Designing a minibinder against a NIPSNAP domain-containing protein

The target is a NIPSNAP domain-containing protein from Comamonadaceae, possibly one domain of a longer chain. Its site combines largely nonpolar helical surfaces with strands rich in polar and charged side chains.

Target sequence: MLFEMRTYQLPPSRLKDYLAIYAEKGKSLQCDVLGHLAGCYTTEVGDLNQVIFIWGFSSFEDRMRRRAALADLPAWQAYVAEVAPLFIRQESRLLMPAPFIEA

Starting binder, 85 residues: SGSPAEQRRLIAEHARILRRIRAEGKARVRAAREAGDNLAAYLLIEKFQAEAMKALVYYEKELAEAGLEWHQVKEPVGFKWVFEE

Folding the sequences together gives this model.
Amino acid sequence: MLFEMRTYQLPPSRLKDYLAIYAEKGKSLQCDVLGHLAGCYTTEVGDLNQVIFIWGFSSFEDRMRRRAALADLPAWQAYVAEVAPLFIRQESRLLMPAPFIEA
Amino acid sequence: SGSPAEQRRLIAEHARILRRIRAEGKARVRAAREAGDNLAAYLLIEKFQAEAMKALVYYEKELAEAGLEWHQVKEPVGFKWVFEE
């Protein structure tokens, strides 16, 4: 089991705009293709104006296959063209469950 | 295939490949952002993340063939840096 934590930084006052666009145009498409949205959060204290997604995959190869399939979809490309101009910063971290977290 | 010298070569090769992918990706993303092209920056980040993942999948297979596990040889600075700043 592999997890990918995606962090996007939005400009001040644009976080709600991004979330609304994601909810309307991005969420169901991305969830259908990637399969396992383990969590999605906004920061309340600390580095504000961030959205954090945690995606689960069965393997590195599964992550590669699913994200390549998503990238090939015209509807996803159109969504990305709308929201990517909002991203000031974009990070990805690959995570493995700690040994005591097996299920 | 299991000698200490061969293990050191595998580790060094993996580190070199990932460092090259990170350096190129970071430079191209920075250039796209400085040009104000955040869509291009997003696509470049996705591209170089995919390249880094492909390198790790290949390296994981080589480690297994050498009798090593990923955690024994993983660089402390893993994927986190590829697109941080």

All structures and outcomes here are computed, so the rankings express predicted interface quality, untested by experiment.

The starting binder relies on its second helix. Its Asn38, Leu39 and Tyr42 cover the target's patch around Val80, Pro85 and Phe87, while its Glu46 and Gln49 engage the target's Arg6. Farther along, its Met53 and Val57 rest on a patch around the target's Phe60 and Met64.

The first candidate has arginine in place of Tyr42 and alanine in place of Val57 on the second helix, with aspartate in place of Glu84 in the C-terminal loop. It ranks far lower than the start. No reliable bound arrangement emerges. Losing nonpolar bulk against both patches is a plausible cause, though the replacements cannot be judged separately.

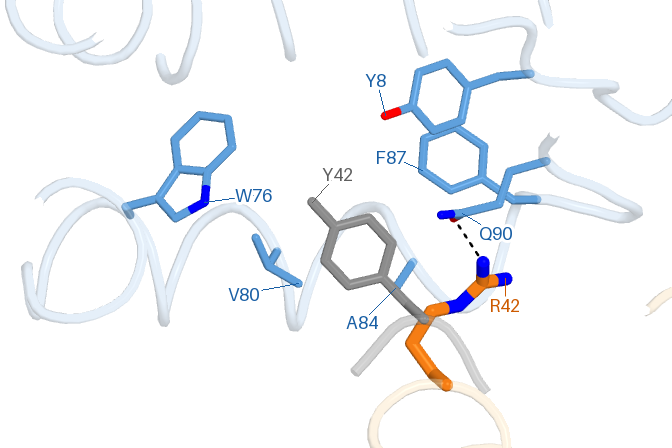
Arginine (orange) in place of Tyr42 (gray), with target residues in blue, including Val80, Ala84, Phe87 and Gln90. These views use one predicted model apiece and draw its polar contacts as dashes; the text counts only contacts that most of the models share.

Methionine in place of Trp81, in the loop, is predicted to be tolerated, with no gain. The tryptophan has no consistent partner here, and methionine only grazes the target's Gln90, Glu91 and Ser92. The starting design stays.

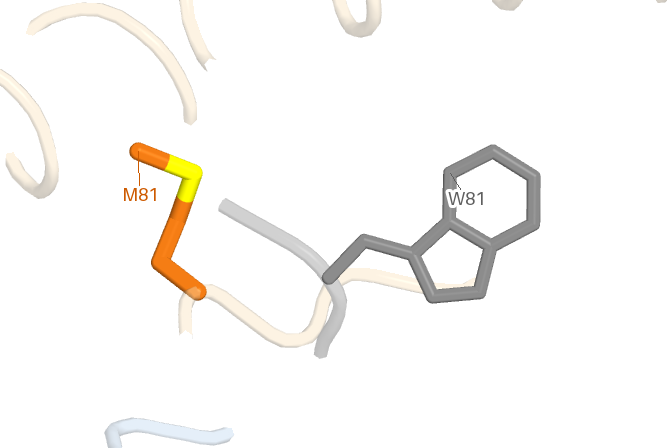
Methionine in place of Trp81, with no target residue near enough to draw.

Serine in place of both Asn38 and Glu46, with valine in place of Ala50, all on the second helix, ranks lower. Positions 38 and 50 still touch the target, but Ser46 gives up a salt bridge to the target's Arg6 and a hydrogen bond to its Gln90. That loss may explain the decline, although it is not tested alone.

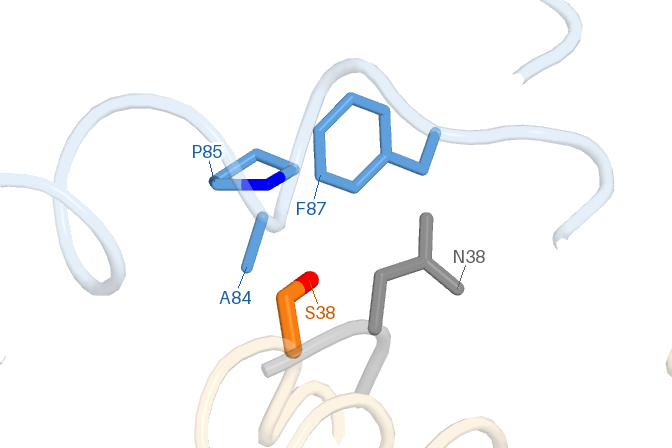
Serine in place of Asn38, beside the target's Ala84, Pro85 and Phe87.

Valine in place of Asn38, serine in place of Gln49 and asparagine in place of Phe83 leave the ranking about level. The short serine loses the hydrogen bond to the target's Arg6, while Asn83 in the loop settles against the target's Arg89. These effects may offset each other, and the candidate is not kept.

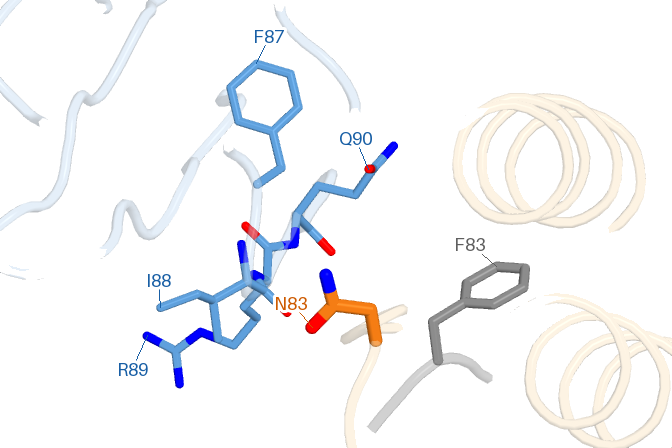
Asparagine in place of Phe83, near the target's Arg89 and Gln90, with the old binder overlaid on the new pose.

Aspartate in place of Glu84, now alone, ranks far higher and gives the new best design so far. The glutamate has no lasting contact, whereas aspartate lies against the target's Arg89 and hydrogen-bonds to the backbone of its Gln90. Since the charge is unchanged, the shorter side chain probably fits this strand better. The binder's Arg33 and Asn38 also gain contacts with the target's Ile88 and Phe87, respectively, and its Lys80 no longer sits near the target's like-charged Arg93.

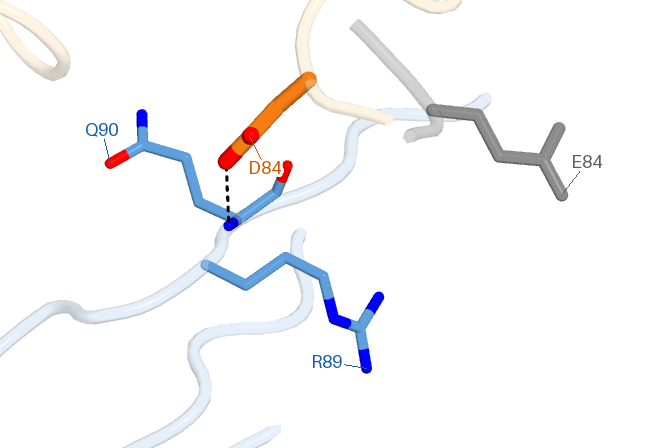
Aspartate in place of Glu84, beside the target's Arg89 and Gln90, with the old binder overlaid on the new pose.

The next candidate puts leucine in place of Arg33 on the first helix, with glutamine in place of Asn38 and tyrosine in place of Leu56 on the second. It is predicted to be severely damaging. Hydrogen bonds from Arg33 and Asn38 to the target's backbone at Phe87 and Pro85 disappear, and the binder shifts, though position 56 still meets the target's Phe60. Leucine's side chain cannot form such bonds and glutamine may be too long, which could account for the combined result.

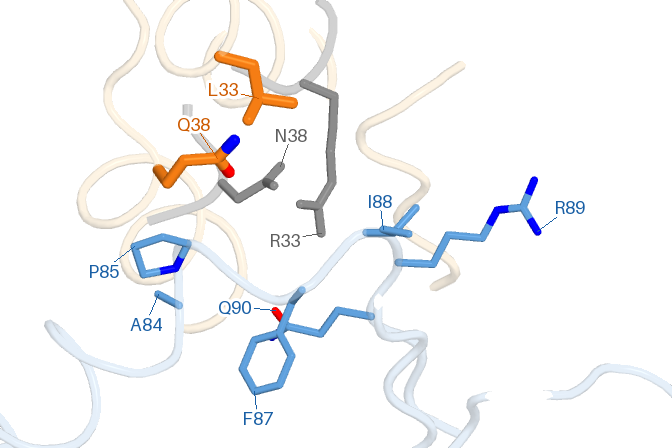
Glutamine in place of Asn38 and leucine in place of Arg33, near the target's Pro85, Phe87 and Ile88.

With asparagine in place of Val82, the ranking hardly moves. Neither residue makes a steady contact from this loop position, and valine stays.

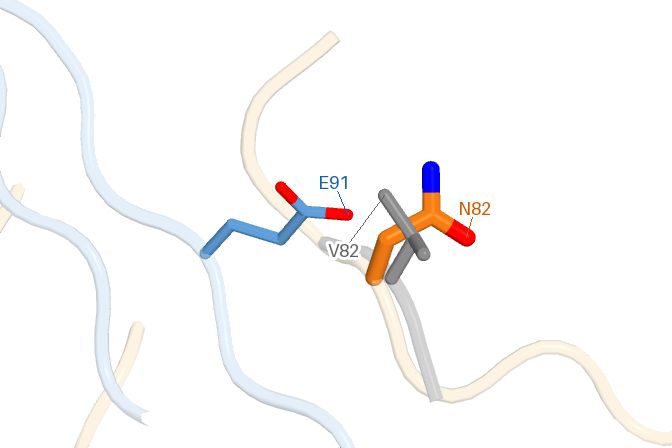
Asparagine in place of Val82, near the target's Glu91.

Glutamate in place of Gln49, methionine in place of Trp81 and asparagine in place of Val82 together rank about the same as the best design so far. Glu49 turns hydrogen bonds with the target's Arg6 and Arg63 into salt bridges, but approaches its negatively charged Glu4. The binder's Trp81 by now lies against the target's Arg63, Ser92 and Leu94 and hydrogen-bonds to that serine; methionine keeps only the Leu94 contact. Gains and losses may cancel, and nothing is carried forward.

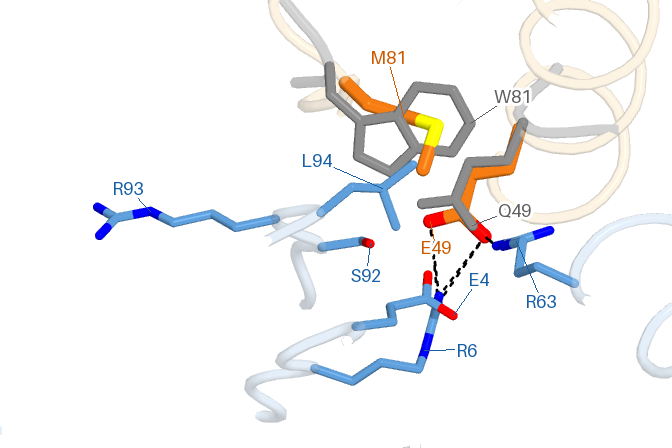
Methionine in place of Trp81 and glutamate in place of Gln49, with the target's Glu4, Arg6, Arg63, Ser92 and Leu94.

Proline in place of Gly78 ranks lower. Neither loop residue holds a contact with the target, but the binder's Trp81 loses its hydrogen bond to the target's Ser92. Proline restricts the backbone, so the loop may need glycine's freedom to position the tryptophan.

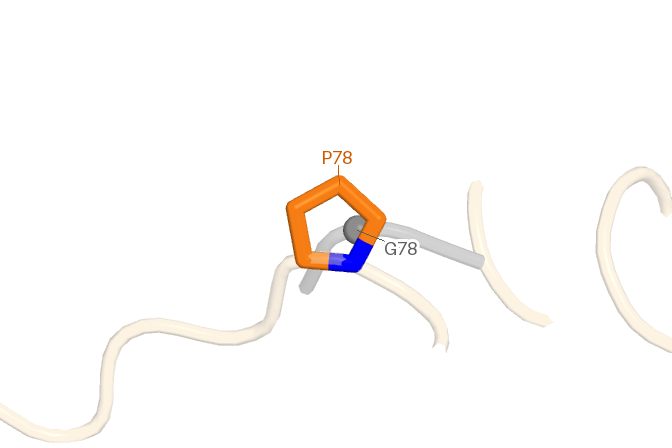
Proline in place of Gly78, with no target residue close enough to show.

Methionine in place of Trp81, tried alone on the design carrying Asp84, is predicted to be strongly damaging. The ring's packing and hydrogen bond give way to glancing contacts. The binder shifts, and its Arg33 and Asn38 lose their bonds to the target's backbone. A replacement tolerated at the start probably matters now because the tryptophan has become part of the interface.

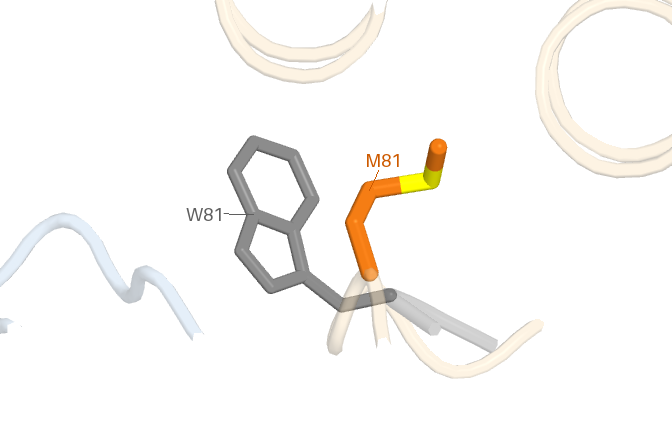
Methionine in place of Trp81, with the old binder overlaid on the new pose and no target residue within drawing range.

Leucine in place of Lys54, on the second helix, ranks far lower. Lysine only brushes the target's Met64, while leucine presses against both Phe60 and Met64 in that patch. Yet the binder moves, and its Arg33 and Asn38 lose contacts around the target's Pro85, Phe87 and Ile88. Extra nonpolar packing on one patch appears to come at the expense of the other.

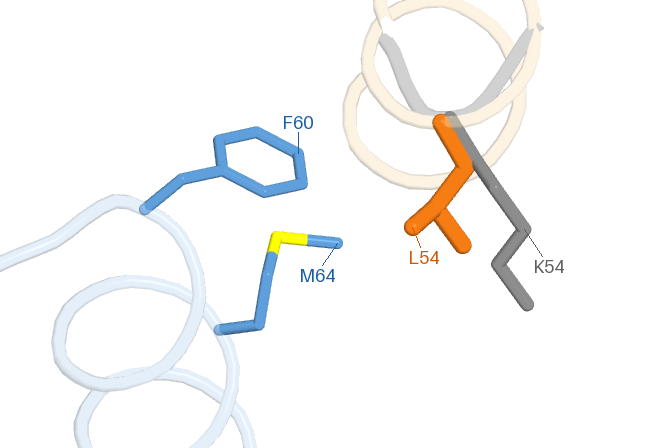
Leucine in place of Lys54, beside the target's Phe60 and Met64, with the old binder overlaid on the new pose.

Another candidate combines glutamate in place of Gln49, isoleucine in place of Met53 and tyrosine in place of Trp81. It ranks much lower. Glu49 forms its salt bridges and Ile53 keeps the methionine's partners, but Tyr81 trades the tryptophan's contacts for a backbone hydrogen bond with the target's Gln90. The binder shifts, breaking its bonds to the target's backbone at Pro85 and Phe87. The smaller ring or the branched isoleucine could be responsible.

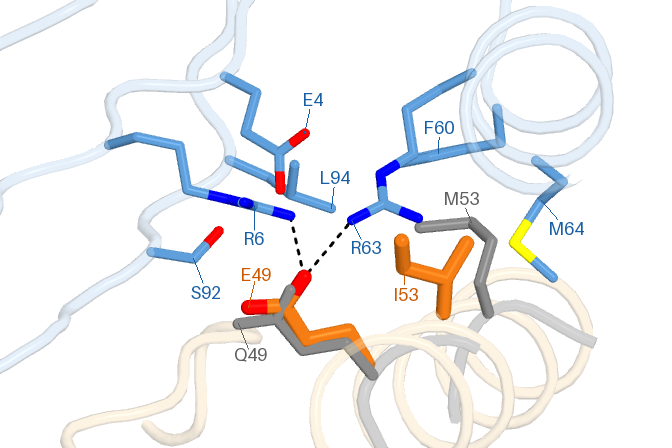
Isoleucine in place of Met53 and glutamate in place of Gln49, with the target's Arg6, Phe60, Arg63, Met64 and Leu94.

Leucine in place of His14 on the first helix, glutamate in place of Gln49 and asparagine in place of Val82 are together predicted to be advantageous, and all are carried forward. Glu49 pairs with the target's Arg6 and Arg63 despite the nearby Glu4, this time with the binder's Trp81 retained. Asn82 skims the target's strand, and position 14 has no steady contact before or after. The salt bridges are an appealing explanation, but no candidate isolates them.

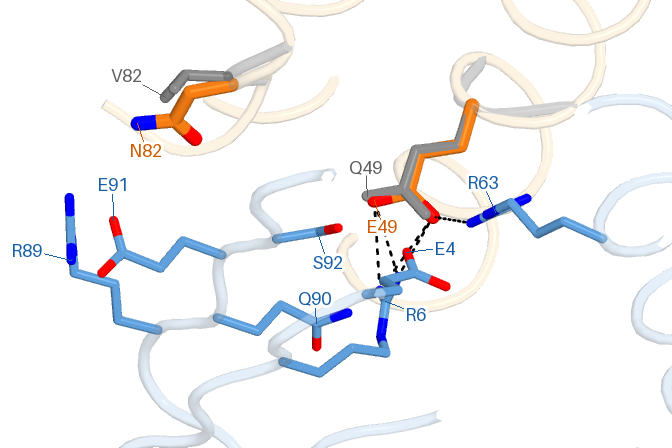
Glutamate in place of Gln49 and asparagine in place of Val82, with the target's Glu4, Arg6, Arg63 and Arg89 through Ser92.

On this new background, methionine in place of Trp81 ranks about the same and is not adopted. Of the tryptophan's target partners, only Leu94 remains. Both candidates that tolerate methionine alongside Asp84 also carry Glu49 and Asn82, suggesting that one or both lessen dependence on the ring.

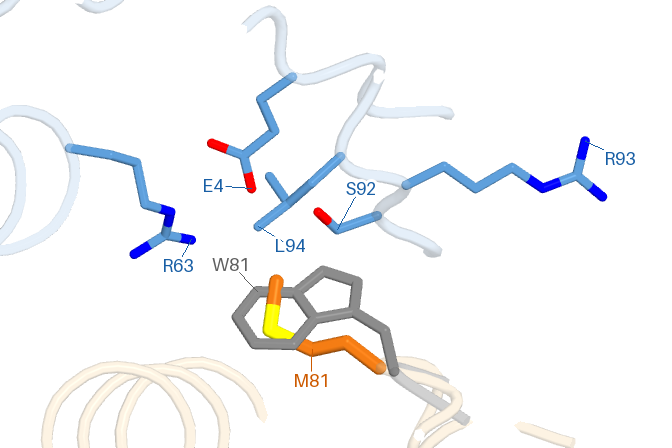
Methionine in place of Trp81, near the target's Arg63, Ser92 and Leu94.

Leucine in place of Ile45, on the second helix, is predicted to be tolerated without improvement. Both rest against the target's Gln90, as their similar size and nonpolar character would suggest. Isoleucine stays.

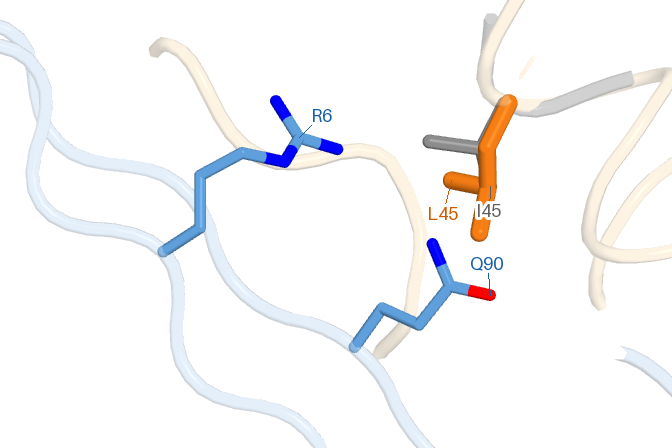
Leucine in place of Ile45, with the target's Arg6 and Gln90.

Lysine in place of Leu39, early in the same helix, leaves the ranking essentially unchanged and is not kept. It retains contact with the target's Ala81 and Pro85 and exchanges Val80 for Ala84 on that patch. The hydrocarbon part of lysine probably stands in for leucine.

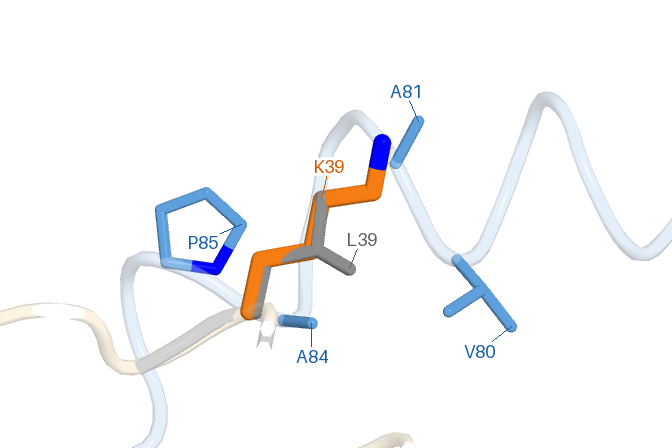
Lysine in place of Leu39, beside the target's Val80, Ala81, Ala84 and Pro85.

The best design overall has leucine in place of His14, glutamate in place of Gln49, asparagine in place of Val82 and aspartate in place of Glu84. It ranks far higher than the start, and its interface is predicted with confidence.

Final sequence: SGSPAEQRRLIAELARILRRIRAEGKARVRAAREAGDNLAAYLLIEKFEAEAMKALVYYEKELAEAGLEWHQVKEPVGFKWNFDE

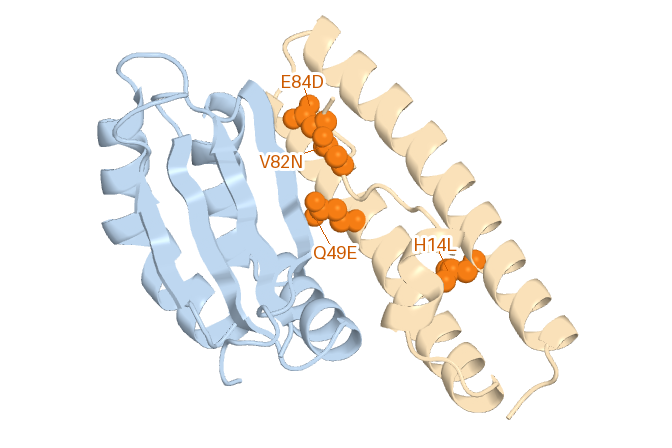
The whole final complex, with the target pale blue, the binder pale orange and side chains that differ from the start as orange spheres.

Against this target, the predictions favor a helix that covers both nonpolar patches. The binder's Tyr42 lies on the target's Val80, Ala84 and Phe87, and its Met53 and Val57 lie on the target's Phe60 and Met64. Between them, glutamate or glutamine at binder position 49 suits the target's Arg6 and Arg63. Binder position 39 also accepts lysine, and position 45 accepts leucine.

They also favor polar side chains that reach the target's backbone. The clearest case is the short, acidic Asp84 of the binder, with less direct support for its Arg33 and Asn38. Tryptophan is the most dependable choice at binder position 81, where methionine is tolerated only in some backgrounds. The predictions argue against proline at binder position 78, leucine at 54, and combinations that strip nonpolar bulk from 42 and 57 or remove the acid at 46. A new local contact appears to be a poor trade whenever the binder loses its hold on the target's backbone around Pro85 and Phe87.